Mutating an antibody Fv against the mRNA interferase MazF

This site on MazF from Streptosporangiaceae poses a problem of mixed chemistry. Acidic and basic side chains sit side by side in a loop, next to strands bearing both hydrophobic and charged residues, so a binder side chain that suits one neighbour may disagree with the next.

Target sequence: MIQLRTGGVYLYSPKGIDRERLMLVISAPGVVDSRRRFVTGLSVLSASDGDTLTVPITVDGARRYVNTTQPQRLIRDWFLDHHGSLSPRELEAVRAYRRLAEDL

Starting Fv: VH: QVQLVQSGAEVKKPGASVKVSCKASGYTFTRASVHWVRQAPGQGLEWMGRIIVSSGNTKYAPRLQDRVTMTRDTSTSTVYMELSSLRSEDTAVYYCARSDFATDSLYWGQGTTVTVSS VL: DVVMTQSPLSLPVTLGQPASISCKSSQSLLDSDGDTILHWFQQRPGQSPRRLIYKASNRDSGVPDRFSGSGSGTDFTLKISRVEAEDVGVYYCMQDLQYPDTFGQGTRLEIK

Modelled complex:
Amino acid sequence: MIQLRTGGVYLYSPKGIDRERLMLVISAPGVVDSRRRFVTGLSVLSASDGDTLTVPITVDGARRYVNTTQPQRLIRDWFLDHHGSLSPRELEAVRAYRRLAEDL
Amino acid sequence: QVQLVQSGAEVKKPGASVKVSCKASGYTFTRASVHWVRQAPGQGLEWMGRIIVSSGNTKYAPRLQDRVTMTRDTSTSTVYMELSSLRSEDTAVYYCARSDFATDSLYWGQGTTVTVSS
Amino acid sequence: DVVMTQSPLSLPVTLGQPASISCKSSQSLLDSDGDTILHWFQQRPGQSPRRLIYKASNRDSGVPDRFSGSGSGTDFTLKISRVEAEDVGVYYCMQDLQYPDTFGQGTRLEIK
């Protein structure tokens, strides 16, 4: 039983792909709390490449980096495990970088 | 320090089942996937499947999916792999390998020799 | 299944000389984040496998810097700049982008 929350970091495994990835859910609470099949997420990476707008976060006691430039359409049923949530400060930094990337 | 200790060697007859255990110590058991990889004598590595420890979610190699079952017991920090309907070609060393989602680290058990002979 | 093809399958090398192992995949190993989901493992005689390189070019913890990985798409290379006696063993490439995970056949490195 996995319940998604905005700002939550989860293990995600697409059907037909044998690679579990960490994904941050960024959909608004109304979308997340709905029964919609899809949510929007961002990849949570182990390293920053310097050319990508990334936000450092702490997940499971380790430094990670949110890739803010490539939002992904994720299938709710493919989320496996909860691995933490962004602090309000971390989530606001992600939102700020998203606005910059989209000129919003 | 993470250690993975597997159960001892097994000798089985064709048609039997084997259940190999893999016990973790020294790290958070539930923040991981555990993969099983086997190696027949003189041969390469074959991925058998994996289990997500926290949820019990599994994926099995298609060639084995009708014969393999992976489970975990979080109270004993142990993952199990059971292979049924054993054949002589299932003779191999069976390894567990633990992948940690937070650190990207990968640790291997010492291997368990399973011999299937009539 | 993604077929992983290694060459050579047997690699005799003189101590102190470089070694190079090729791995080719039957389809691209590039994921949607731009990472290449190809890994290299070493198995010394009588031991469990050990990951050397992950995501094509990143050395795992404790791996000497004489090991390096390169490549993208479908063509990958593991290099050892100067082979030492402890490098004897079998080397495998592996992908876990596409289900199921698959390994190459292995390359046996020996000191000649």

All complexes were modelled and all binding outcomes predicted from them, with nothing measured. Binder residues are marked HC (heavy chain) or LC (light chain), and unmarked residues belong to MazF. Numbering is sequential along each chain and follows no antibody scheme. Each candidate was compared with the parent sequence, meaning the best design up to that point.

1. HC S99H changed a CDR-H3 serine that had no lasting contact with MazF. Computationally, this candidate bound unfavorably compared with the parent sequence. Its placement on the target was uncertain, so the contacts offered no explanation.

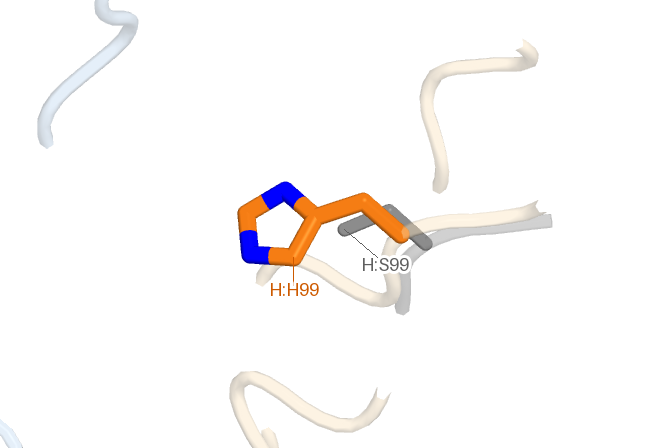
HC S99H, with no target residue near enough to draw; close-ups show old side chains in gray, new ones in orange and target residues in blue. In every panel, a dashed line is a polar contact in that particular model; the text counts only contacts that most of the models share.

2. HC T103I + LC Q98L replaced a CDR-H3 threonine that grazed R64 and a CDR-L3 glutamine that brushed G16, I17 and D18. Under these mutations, predicted affinity moved downward. No reliable complex emerged, though hydrophobic groups may have been a poor match for these largely polar edges.

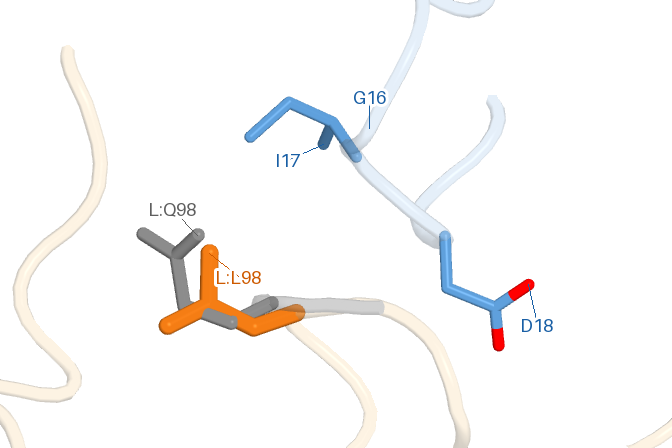
LC Q98L beside target G16, I17 and D18.

3. LC Q98K put a positive charge on that same position at the edge of G16, I17 and D18. The prediction placed it about level with the parent sequence, which was retained. The lysine only skimmed D18 and formed no salt bridge, probably leaving it too peripheral to matter much.

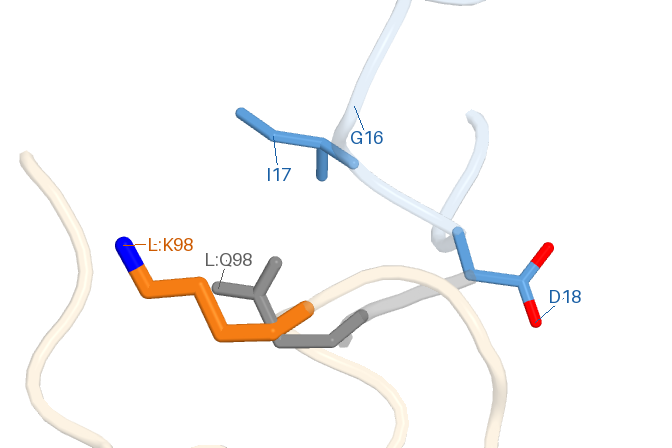
LC Q98K beside target G16, I17 and D18.

4. HC I52F + K59A + F101Y + T103F altered two loops. In CDR-H2, the isoleucine had rested against L11, E20 and L80, while the lysine paired with D18 and hydrogen-bonded to S13 and the I17 backbone. In CDR-H3, the phenylalanine had contacted L11 and H83 and bonded through its backbone to R64, which the threonine grazed. Binding-wise, the variant was predicted to be impaired. Its geometry was unresolved, leaving aromatic crowding and loss of the lysine's bonds as possible causes.

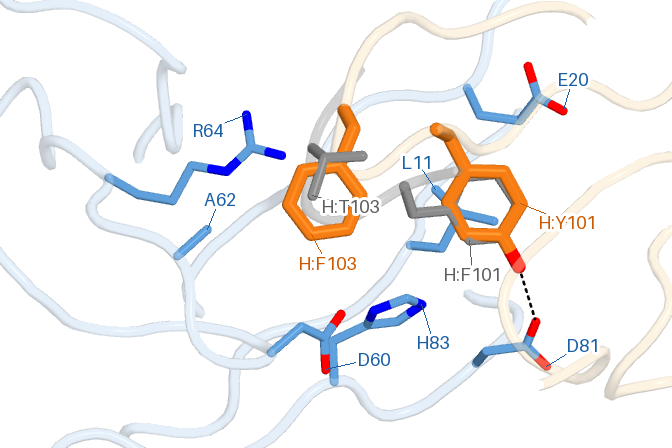
HC F101Y + T103F among target residues including L11, R64 and H83.

5. LC S32Y + D33W changed CDR-L1, where the serine had hydrogen-bonded to R21. The aspartate had formed a salt bridge with R21, bonded to S43 and leaned on L45. Predicted affinity for this candidate was severely compromised. The model gave no dependable arrangement, but bulky aromatics would plausibly disrupt a compact polar network around an arginine.

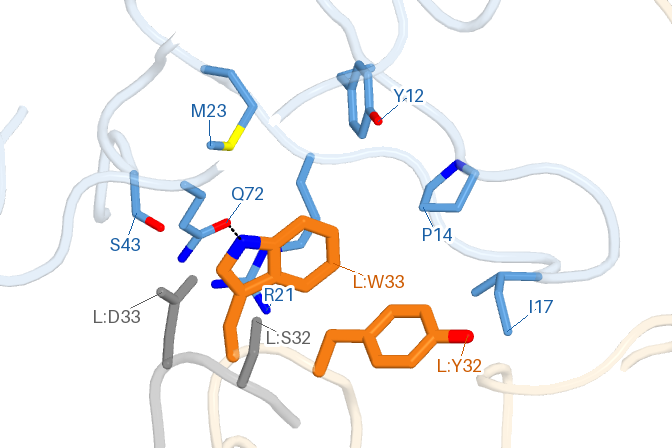
LC S32Y + D33W near target R21, M23, S43 and Q72.

6. HC R31H + K59E replaced the CDR-H1 arginine that paired with D60 and the CDR-H2 lysine that engaged S13, I17 and D18. Modelled binding was diminished by the pair. New contacts could not be assigned with confidence. Both mutations removed positive charge facing an aspartate, and the glutamate may have added repulsion.

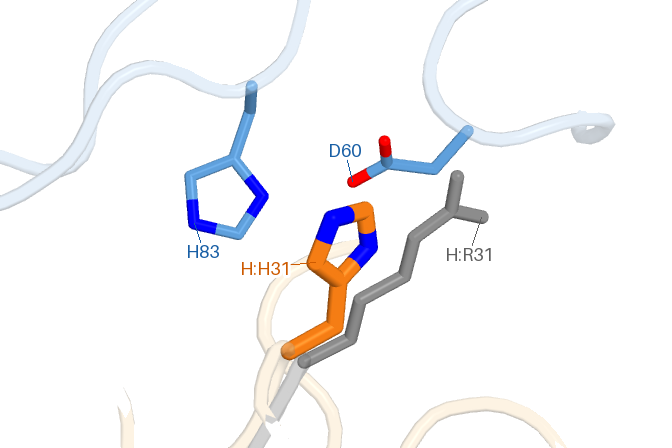
HC R31H, overlaid on the parent's pose, with target D60 and H83.

7. HC R31G + N57I + A102L + LC T36I touched four CDRs. The arginine had paired with D60, the CDR-H2 asparagine had brushed L80, and the CDR-H3 alanine's backbone had bonded to R64. The CDR-L1 threonine had no regular partner. Computationally, this candidate bound very unfavorably compared with the parent sequence. Without a trustworthy structure, a lost salt bridge and crowding by the leucine remained only guesses.

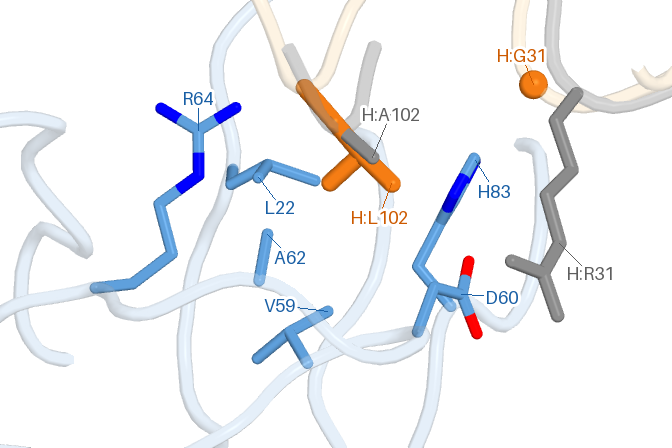
HC R31G + A102L near target V59, D60, R64 and H83.

8. HC S55I + S99H + LC D96T + Q98K changed loosely engaged positions. HC S55 in CDR-H2 had skimmed L80 and D81, HC S99 had no stable contact, and the two CDR-L3 residues had lightly met the loop from G16 to R19. Under these mutations, predicted affinity moved upward, and the candidate became the parent sequence. HC I55 settled against L80 and D81, while the other new residues made little or no contact. Elsewhere, LC D33 and LC D35 gained salt bridges to R19, and LC Y99 left G16. Hydrophobic contact with L80 was a plausible benefit, but HC S55I was never tested alone.

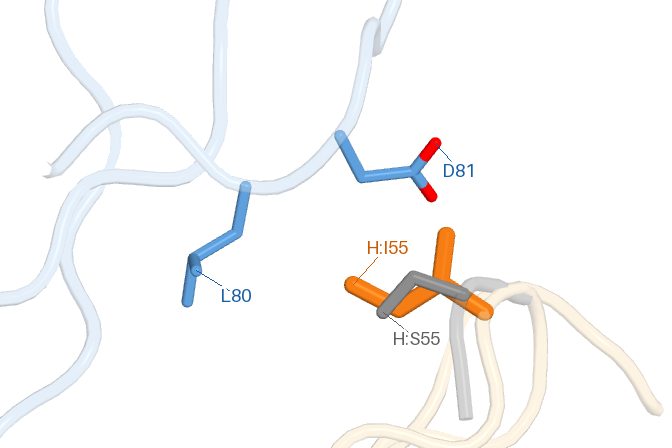
HC S55I with target L80 and D81.

9. HC F101Q removed the CDR-H3 ring that lay against L11 and H83. The prediction placed it below the parent sequence. Glutamine kept the L11 contact and the backbone bond to R64 but lost H83, suggesting that a broad nonpolar ring filled this patch better than a flexible amide.

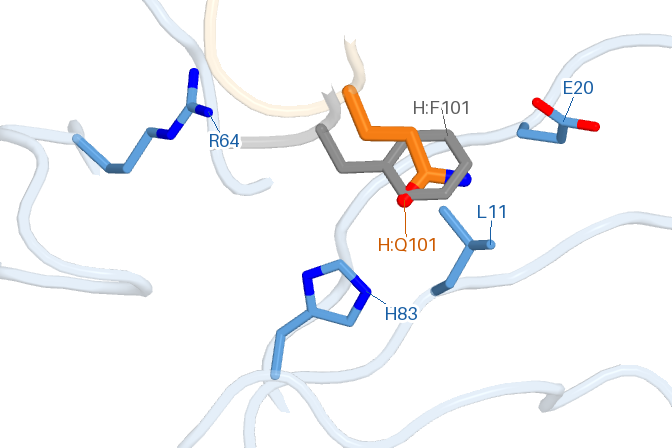
HC F101Q with target L11, E20, R64 and H83.

10. LC I37V + D101L shortened a CDR-L1 isoleucine that rested on R19 and replaced a CDR-L3 aspartate lying close to D18. Binding-wise, the variant was predicted to be greatly improved, and it became the parent sequence. Neither new side chain held a steady contact. LC D33 gained packing with L45, LC K55 bonded to S46, and LC L97 made a backbone-to-backbone bond with R19. Meanwhile, HC K59 lost its bonds to I17 and D18, and HC R31 lost contact with H83. Relief of repulsion between the two aspartates was a likely contributor, although the mutations were not separated.

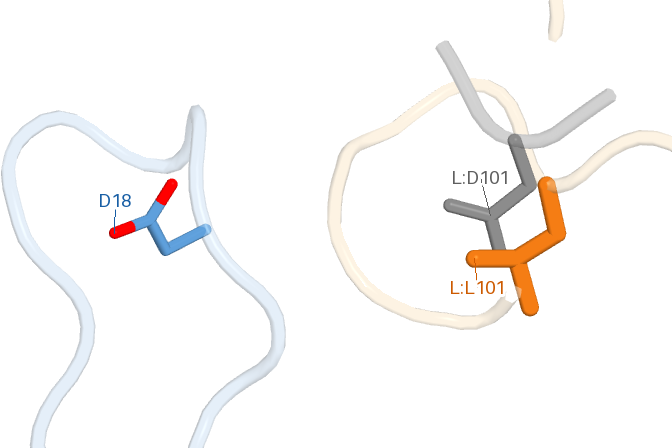
LC D101L with target D18.

11. LC T96D returned the starting aspartate to a CDR-L3 position where threonine only grazed R19. Predicted affinity for this candidate was improved, and it was carried forward as the parent sequence. The aspartate lay against R19 and formed a salt bridge with it. That pairing apparently outweighed LC K98 approaching the like-charged K15 and the loss of a backbone bond between LC Y99 and I17.

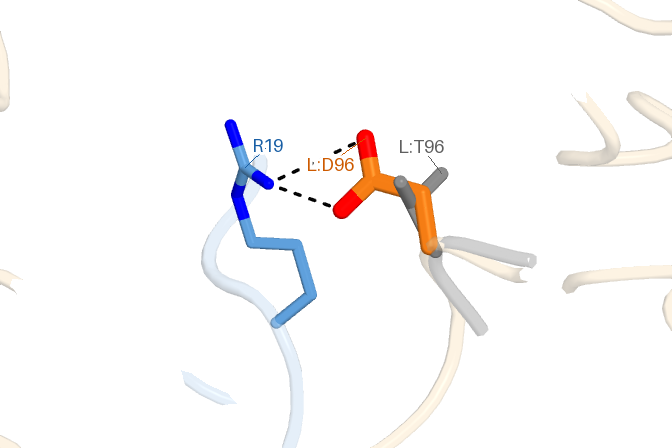
LC T96D with target R19.

12. HC R31E + LC L97D introduced two acids. The arginine had been resting on D60 and H83, and the CDR-L3 leucine had shared a backbone hydrogen bond with R19. Modelled binding was sharply diminished by the pair. The complex could not be placed reliably, so repulsion between the glutamate and D60 was only a reasonable suspicion.

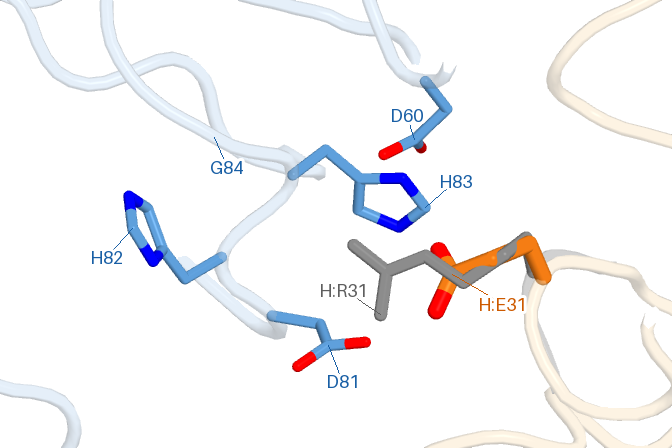
HC R31E, overlaid on the parent's pose, near target D60, D81 and H83.

13. HC R31P changed only the CDR-H1 arginine beside D60 and H83. Computationally, this candidate bound far less favorably than the parent sequence. Proline still touched both residues, and LC D33 gained a hydrogen bond to Q72, so the contacts did not explain the drop. Lost positive charge or a constrained loop backbone may have been responsible.

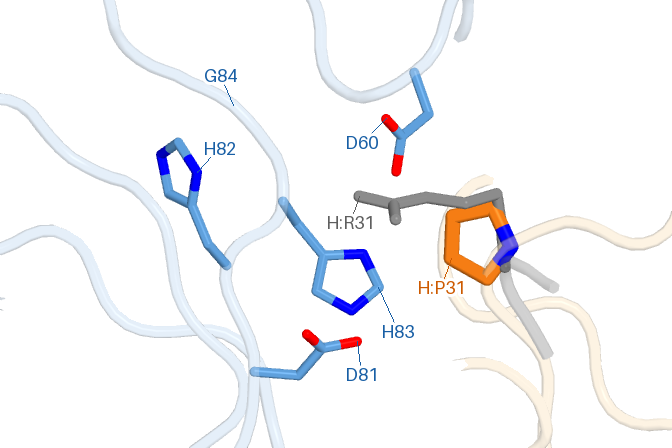
HC R31P near target D60, D81 and H83.

14. HC A102G removed the methyl group from a CDR-H3 alanine that touched V59 and bonded through its backbone to R64. Under this mutation, predicted affinity moved downward. Glycine kept the bond but lost V59. The small hydrophobic contact probably mattered, and extra loop flexibility may have added a cost.

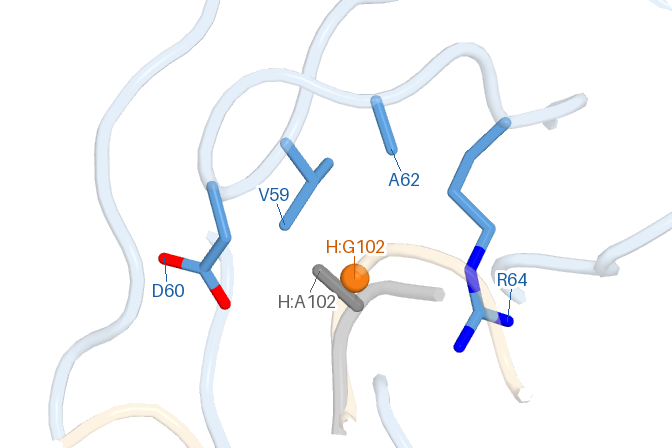
HC A102G with target V59, D60, A62 and R64.

15. HC R50Y + LC D96G + K98R + Y99R changed residues facing the charged loop. The CDR-H2 arginine had paired with E20 and the aspartate with R19. The lysine had sat near K15, while the tyrosine covered D18 and R19 and bonded to E20. Binding-wise, the variant was predicted to be heavily impaired. HC Y50 hydrogen-bonded to E20 and the D18 backbone, LC R98 bonded to the G16 backbone, and LC R99 paired with D18, but LC G96 made scant contact. Further salt bridges formed elsewhere, yet seemingly could not make up for the original pairings and the lost bonds from HC H99 to R19 and LC D33 to S43.

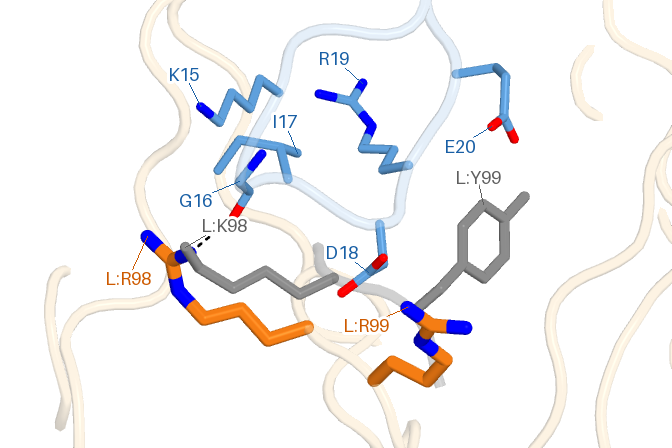
LC K98R + Y99R along target residues K15 to E20.

16. HC S54R + H99E + LC D33Y + D96N replaced four polar partners. The CDR-H2 serine had bonded to D81 and the histidine to R19, while LC D33 engaged R21, S43 and L45, and LC D96 paired with R19. Predicted affinity for this candidate was severely compromised. HC R54 formed a salt bridge with D81, HC E99 formed one with R19, and LC N96 hydrogen-bonded to R19. LC Y33 lay against R21, M23 and Q72, and LC S32 lost its bond to R21. As in candidate 5, disruption around R21 was a plausible cause, though not an isolated one.

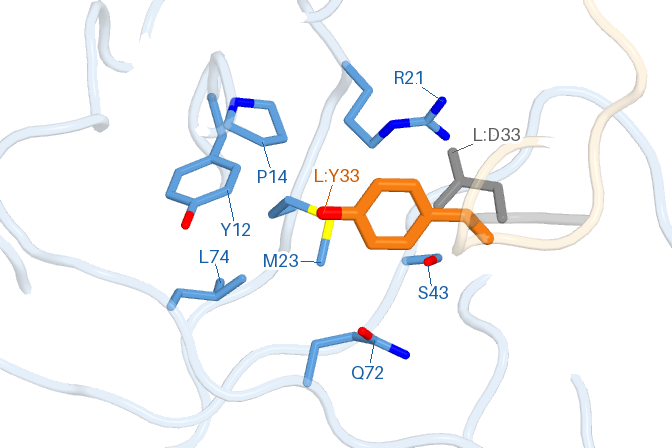
LC D33Y near target R21, M23, S43 and Q72.

Candidate 11 was the best overall, with far better predicted binding than the start and a confidently modelled interface. It carried HC S55I + S99H + LC I37V + Q98K + D101L.

Final Fv: VH: QVQLVQSGAEVKKPGASVKVSCKASGYTFTRASVHWVRQAPGQGLEWMGRIIVSIGNTKYAPRLQDRVTMTRDTSTSTVYMELSSLRSEDTAVYYCARHDFATDSLYWGQGTTVTVSS VL: DVVMTQSPLSLPVTLGQPASISCKSSQSLLDSDGDTVLHWFQQRPGQSPRRLIYKASNRDSGVPDRFSGSGSGTDFTLKISRVEAEDVGVYYCMQDLKYPLTFGQGTRLEIK

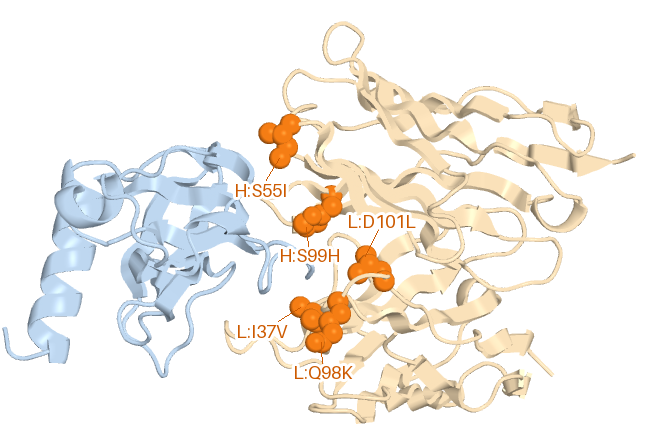
The whole final complex, with MazF in pale blue, the binder in pale orange and side chains that differ from the start as orange spheres.

For this target, the predictions favored charge matched residue by residue: an aspartate at LC 96 for R19, another at LC 33 for R21, and an arginine at HC 50 for E20. Only the first was tested alone. They also favored arginine at HC 31 near D60, phenylalanine at HC 101 against L11 and H83, and alanine at HC 102 against V59. The best model added isoleucines at HC 52 and HC 55 against L11 and L80 respectively, a tyrosine at LC 99 across the charged loop, and an uncharged residue at LC 101, although support for these came from combined mutations.

The predictions argued against acids facing D18 or D60, aromatics at LC 33, proline at HC 31, and giving up the nonpolar contacts of CDR-H3. Candidates that gained new salt bridges while surrendering established ones also fared poorly.